Student: A leucine on a loop stands out in this arginine-rich site. The target is an HTH hxlR-type domain-containing protein from Actinomycetes: MTRSRAQDPNLCGVTAAIAVIDGKWKSILLWLLESGPRRPGELRRQLPGLTEKVLTQTLREMEADGLVHREVYDVLPLRTEYSLTGFGRELSEALAPLSDWGHRRLEKLAASQPVS

The starting binder is a nanobody, numbered sequentially along its chain: EVQLVESGGGVVQPGRSLRLSCAASGFTIDDYSMHWVRQAPGKGLEWIGNIDAGDTTYYNPSLKSLVTISRDDSTNTLYLQMNSLRAEDTAIYYCARREDYDDDDIGSIESLAYWGKGTLVTVSS

The two are predicted to dock like this:
Amino acid sequence: MTRSRAQDPNLCGVTAAIAVIDGKWKSILLWLLESGPRRPGELRRQLPGLTEKVLTQTLREMEADGLVHREVYDVLPLRTEYSLTGFGRELSEALAPLSDWGHRRLEKLAASQPVS
Amino acid sequence: EVQLVESGGGVVQPGRSLRLSCAASGFTIDDYSMHWVRQAPGKGLEWIGNIDAGDTTYYNPSLKSLVTISRDDSTNTLYLQMNSLRAEDTAIYYCARREDYDDDDIGSIESLAYWGKGTLVTVSS
Repeated sequence: MTRSRAQDPNLCGVTAAIAVIDGKWKSILLWLLESGPRRPGELRRQLPGLTEKVLTQTLREMEADGLVHREVYDVLPLRTEYSLTGFGRELSEALAPLSDWGHRRLEKLAASQPVS
Repeated sequence: EVQLVESGGGVVQPGRSLRLSCAASGFTIDDYSMHWVRQAPGKGLEWIGNIDAGDTTYYNPSLKSLVTISRDDSTNTLYLQMNSLRAEDTAIYYCARREDYDDDDIGSIESLAYWGKGTLVTVSS
């Protein structure tokens, strides 16, 4: 990875990308949304420990960052679905090599840990 | 225990505005999707709208020009502002909380697990 020519951390593309996926849930939510639109309840059921409050706040942040689109179907009962924007899909695709590296990291950690 | 207590109902002239309150106890109101529902005399329940845990509001399409939902986390209170009231808005107004686990349908009354006793609003000349 190469820092910007000015070496300004705020101009580093990796730093900018990490800022929009920081926190526990954003990268996982991007991954879950790769296969298509999801309703909030579907996302919560797949992620134990994710409360309605945390999910809602996280999705709002991702929407504000242009990564997800919230669709509201305006017929009762109202339904919402979240889907990746084109920009969100680009980010999700860009994360694939990083995910591969992360899996290799996890394998190294598992090989070095005591077996109880 | 979860408790919801509505207030602010009463008799109001057509065209006027009214703000209803719902005092919540037993939980923190901003952690959940909070809802308003009404029931006109002789009619079924009608969902009015909600405010979700991220402070986004959704409204019944037939009512959304007439109502505004808000909450005050410091007093743990949900509000319903109603404007340009009509005789057909006469109803018992309930606040309700969705169960925290999962119903995806925003306006689904079946997902509302905790209800207040309601407050009566009568719109008459």

How do they meet?

Tutor: The structures and binding effects are all computed, and only experiments could confirm them. That leucine, target L78, lies against binder W47, Y58, P61 and I106. In the binder's CDR3, D104 pairs with target R39, D105 with target R39 and R79, and R98 with target E52.

Student: What comes of these binder edits: D to Q at position 104, I to E at 106 and G to W at 107?

Tutor: Predicted affinity is lower. D104 had a salt bridge to target R39, which glutamine cannot keep, and I106 rested on target L78, a nonpolar partner for which glutamate seems ill suited. The design has no reliable pose, so these are inferences.

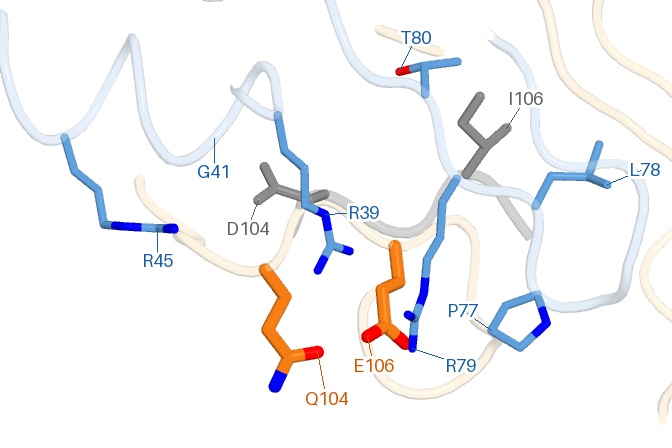
I to E at position 106 and D to Q at 104 are overlaid on the earlier pose, old side chains gray and new orange, with target residues including R39 and L78 in blue. The close-ups each come from a single predicted structure, whose polar contacts are dashed; the description keeps to bonds found in a majority of the models.

Student: What about E to L at position 99, Y to D at 101 and D to Y at 105?

Tutor: The calculation disfavors it. Tyrosine cannot replace D105's salt bridges to target R39 and R79, a plausible cost, though the three CDR3 edits cannot be separated.

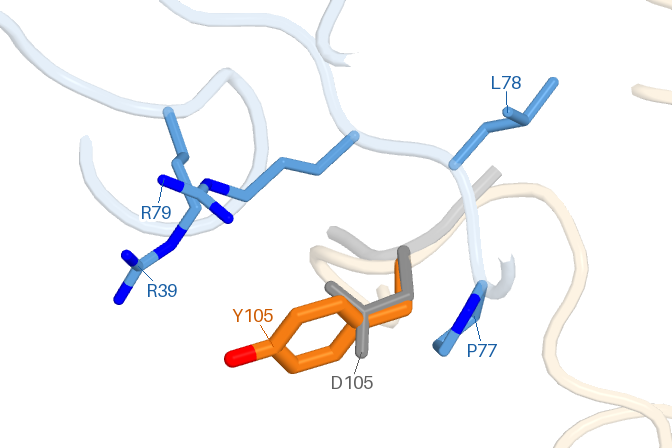
D to Y at position 105 is shown with target R39, P77 and R79.

Student: And G to A at position 107?

Tutor: That is a predicted gain, and it becomes the current lead. Glycine only grazed target P77 and L78. Alanine sits against P77 and makes a backbone hydrogen bond with it. The methyl group may steady this stretch of CDR3, apparently outweighing the loss of binder D105's salt bridge to target R39.

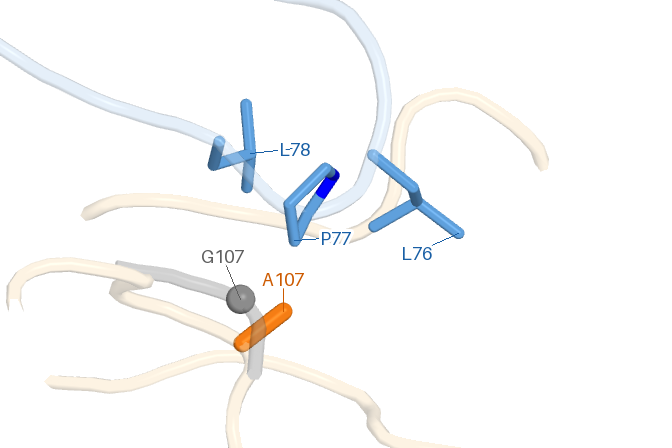
G to A at position 107 is shown beside target L76, P77 and L78.

Student: With A107 kept, how about Y to E at position 58, R to E at 98 and I to S at 106?

Tutor: Predicted affinity is far lower. Y58, in CDR2, hydrogen-bonded to target R70 and covered target V72 and T80, while I106 lay against target L78 and R79. Smaller polar residues would likely give up that packing, and reversing R98's charge could repel its partner, target E52.

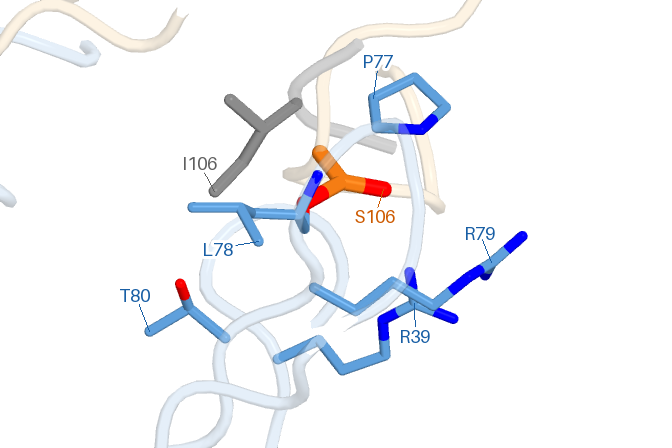
I to S at position 106 appears with target P77, L78 and R79.

Student: S to Y at position 33, Y to H at 58 and Y to D at 101?

Tutor: This design comes out far behind in the prediction. Histidine may not span target R70, V72 and T80 as Y58 did, but without a dependable pose the other edits are equally suspect.

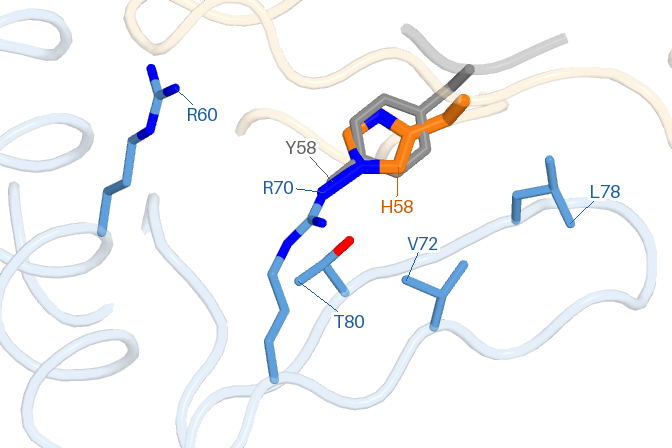
Y to H at position 58 is shown with target R70, V72 and T80.

Student: How do Y to N at position 58, D to W at 100 and I to F at 106 fare?

Tutor: They bring a large predicted loss. Asparagine lacks Y58's ring, tryptophan cannot keep D100's salt bridge to target R44, and phenylalanine may fit target L78 less neatly than isoleucine. Any of these could contribute.

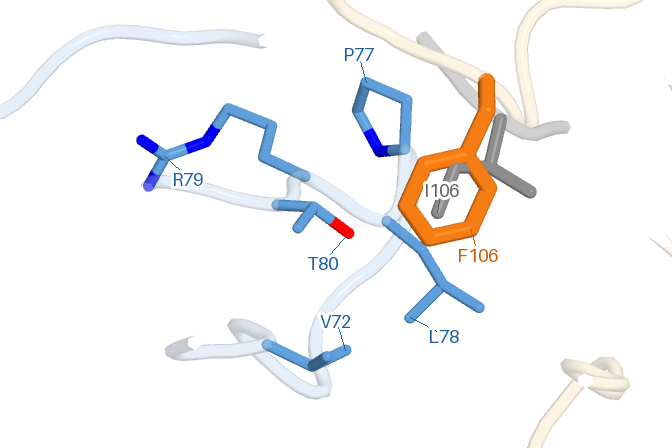
I to F at position 106 appears near target V72, L78 and R79.

Student: What about Y to D at position 101 alone?

Tutor: It is strongly disfavored by the calculation on the current lead. Y101 hydrogen-bonded to target R44 through its backbone, which aspartate also has, so that contact doesn't explain the result.

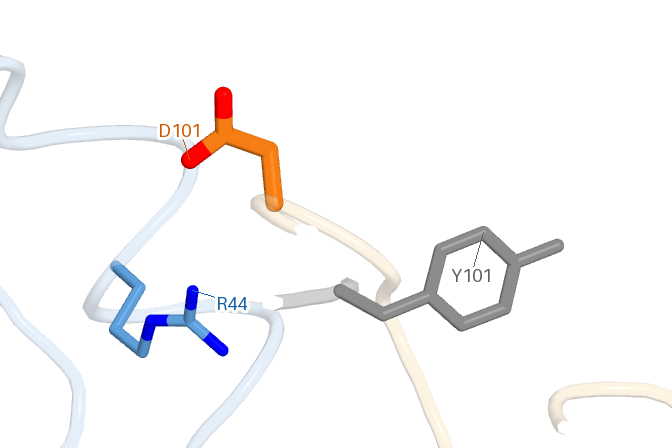
Y to D at position 101 is shown with target R44.

Student: And E to P at position 99?

Tutor: That is expected to hurt. E99 had no persistent contact with the target. Proline restricts the backbone, so it may alter CDR3's shape in a way this particular sequence accommodates poorly.

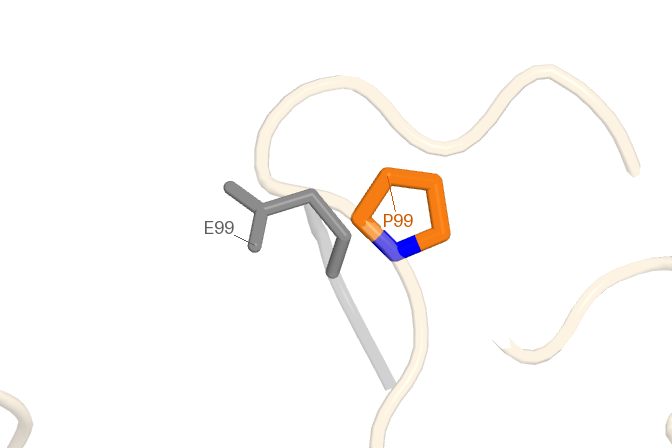
E to P at position 99 is shown with no target residue near enough to draw.

Student: S to I at position 33?

Tutor: Predicted affinity is much lower. This CDR1 serine only brushed target E52. A branched, nonpolar side chain might crowd that acid or the binder's own loops, though no trustworthy pose emerges to show it.

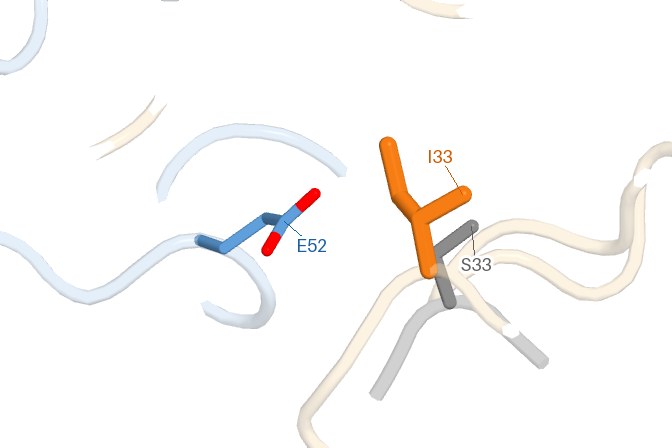
S to I at position 33 appears beside target E52.

Student: What follows from D to Q at position 31, R to K at 98 and D to Q at 102?

Tutor: A large predicted loss. Glutamine forfeits CDR1 D31's salt bridge to target K53, and lysine keeps R98's charge but perhaps not its geometry against target E52. D102 only skimmed target G41 and R45. Removing acids near so basic a surface may be costly, but no edit is isolated.

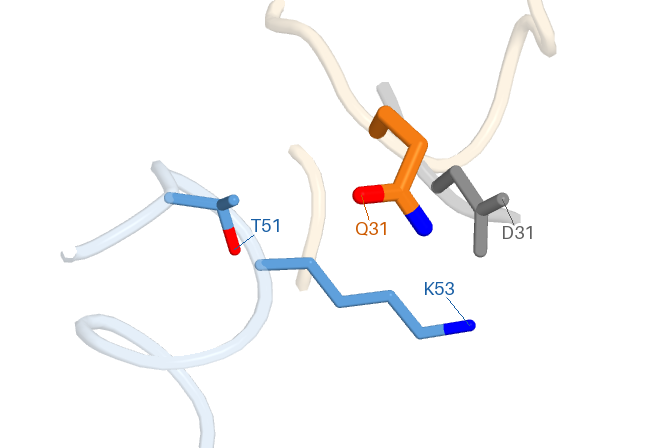
D to Q at position 31 is shown with target T51 and K53.

Student: S to A at position 33, Y to D at 101 and A to G at 107?

Tutor: The prediction puts this far behind. Glycine removes the methyl group that met target P77, and alanine removes a hydroxyl near target E52. However, the edit at 101 alone already gave a large predicted loss on this lead.

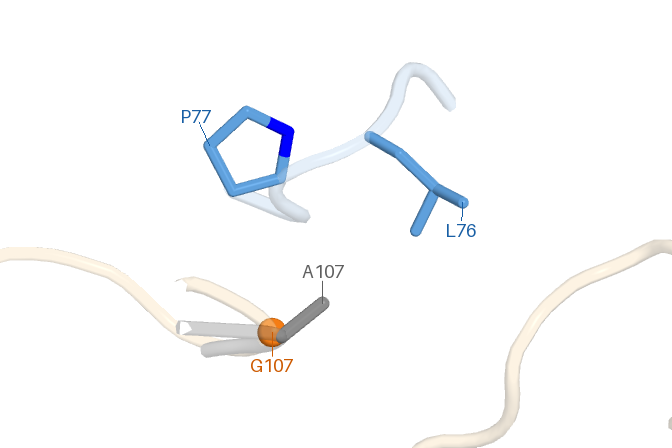
A to G at position 107 appears with target L76 and P77.

Student: How about I to F at position 29, D to G at 55 and A to G at 107?

Tutor: Together they are expected to hurt. Neither I29 nor D55 held a lasting target contact. Giving up A107's fit against target P77 is the simplest inference, since it undoes an earlier predicted gain.

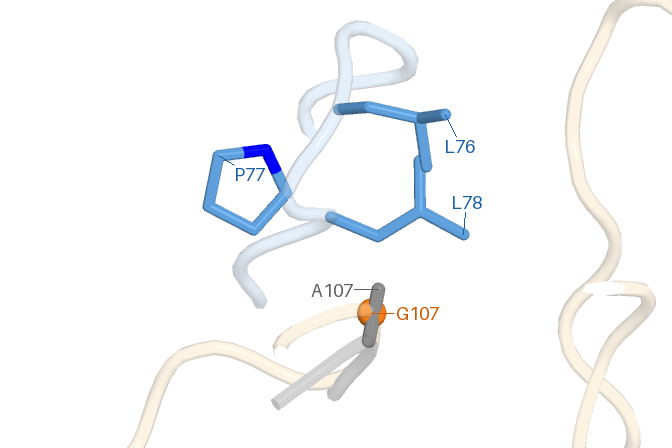
A to G at position 107 is shown near target L76, P77 and L78.

Student: And D to G at position 55, E to P at 99 and A to D at 113?

Tutor: Predicted affinity is far higher, and all three pass into the current lead. Unlike D55, G55 hydrogen-bonds to target R60 through its backbone. P99 lightly touches target E52, and D113 makes no steady contact. Elsewhere, binder D30 gains a salt bridge to target K53, binder G54 a backbone hydrogen bond to target T56, and binder Y58 contact with target L78.

Glycine may let CDR2 settle against the target helix. Yet both G55 and P99 appeared in disfavored designs, so the credit belongs to the combination.

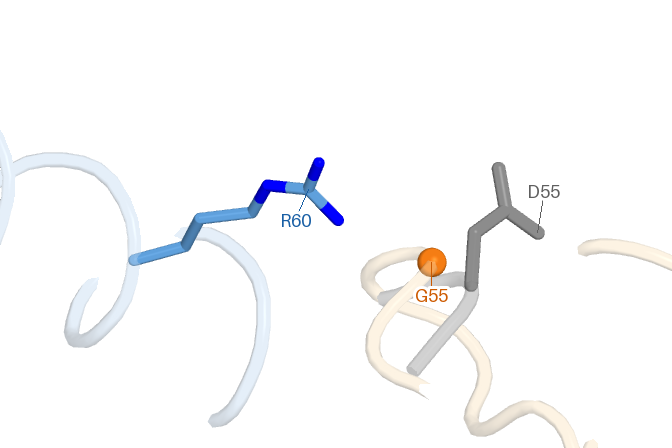
D to G at position 55 is shown with target R60.

Student: From there, I to F at position 29, D to Y at 102 and A to G at 107?

Tutor: This comes out behind in the prediction. Y102 lies against target R44 and R45, where D102 met only R44. F29 makes no steady contact, and residue 107 only grazes the target either way. Binder P61 gains contact with target L78, and binder D105 regains its salt bridge to target R39. But binder K64 loses its salt bridge to target D74, and binder D100 and D105 lose hydrogen bonds to the target backbone, which may outweigh those additions.

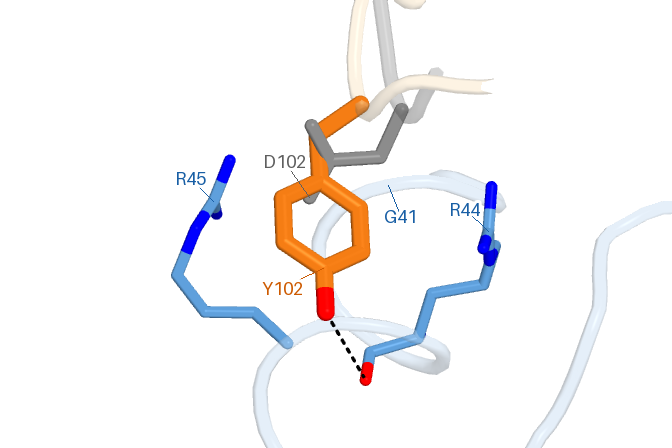
D to Y at position 102 appears with target G41, R44 and R45.

Student: What about S to Y at position 33 alone?

Tutor: The calculation strongly disfavors it. Serine again just reached target E52, and tyrosine leaves the pose unresolved. Taken with isoleucine, this suggests there is little room here.

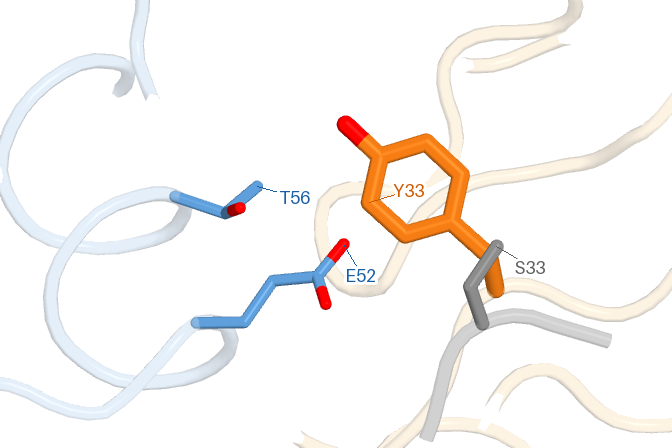
S to Y at position 33 is shown near target E52 and T56.

Student: Y to D at position 101, S to D at 108 and E to D at 110?

Tutor: These are expected to help, and the design becomes the current lead. Y101 now only skimmed target R44 and E52, whereas D101 makes a backbone hydrogen bond to R44. Positions 108 and 110 have no steady target contact before or after. Binder D105 gains a salt bridge to target R79, binder D102 meets target R45 and binder N60 meets target L76, while binder Y58 and D105 lose contacts with target L78.

Extra negative charge may suit these arginines. Still, D101 alone was a large predicted loss earlier, so its effect appears to depend on the surrounding sequence, or its companions compensate.

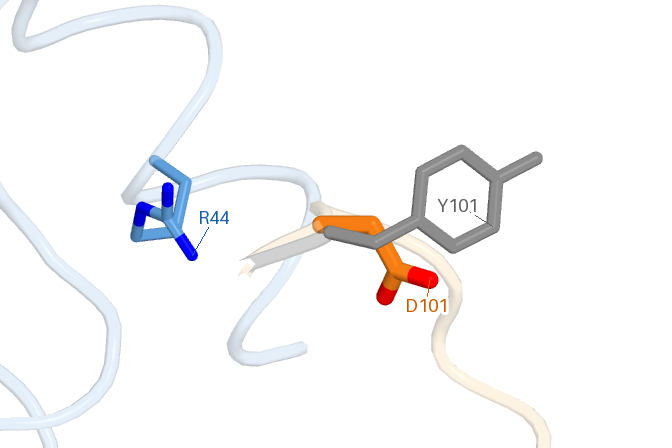
Y to D at position 101 appears beside target R44.

Student: Which design is best overall?

Tutor: That one, with predicted affinity far higher than at the start: EVQLVESGGGVVQPGRSLRLSCAASGFTIDDYSMHWVRQAPGKGLEWIGNIDAGGTTYYNPSLKSLVTISRDDSTNTLYLQMNSLRAEDTAIYYCARRPDDDDDDIADIDSLDYWGKGTLVTVSS

It carries G55, P99, D101, A107, D108, D110 and D113.

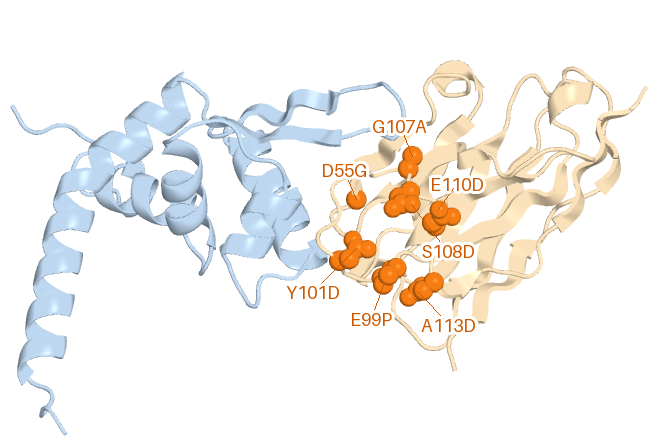
The whole final complex shows the target in pale blue and the binder in pale orange, with side chains that differ from the start as orange spheres.

Student: So what does this target want from a binder?

Tutor: The predictions favor acids facing its basic residues: binder D30 and D31 at target K53, and binder D100, D102, D104 and D105 at target R44, R45, R39 and R79 respectively. They favor nonpolar packing on the target's L76, P77 and L78 loop, supplied by binder W47, P61, I106 and A107, with only A107 supported by an edit made alone. In CDR2, they favor tyrosine at 58 across target R70, V72 and T80, and glycines at 54 and 55 offering their backbones to target R60.

They disfavor bulk at binder position 33, and designs that replace Y58, R98 or I106 or remove salt-bridging acids, though those replacements all came in groups. Proline at 99 and aspartate at 101 are favored only in combination with other edits, so avoid assuming that either will transfer on its own.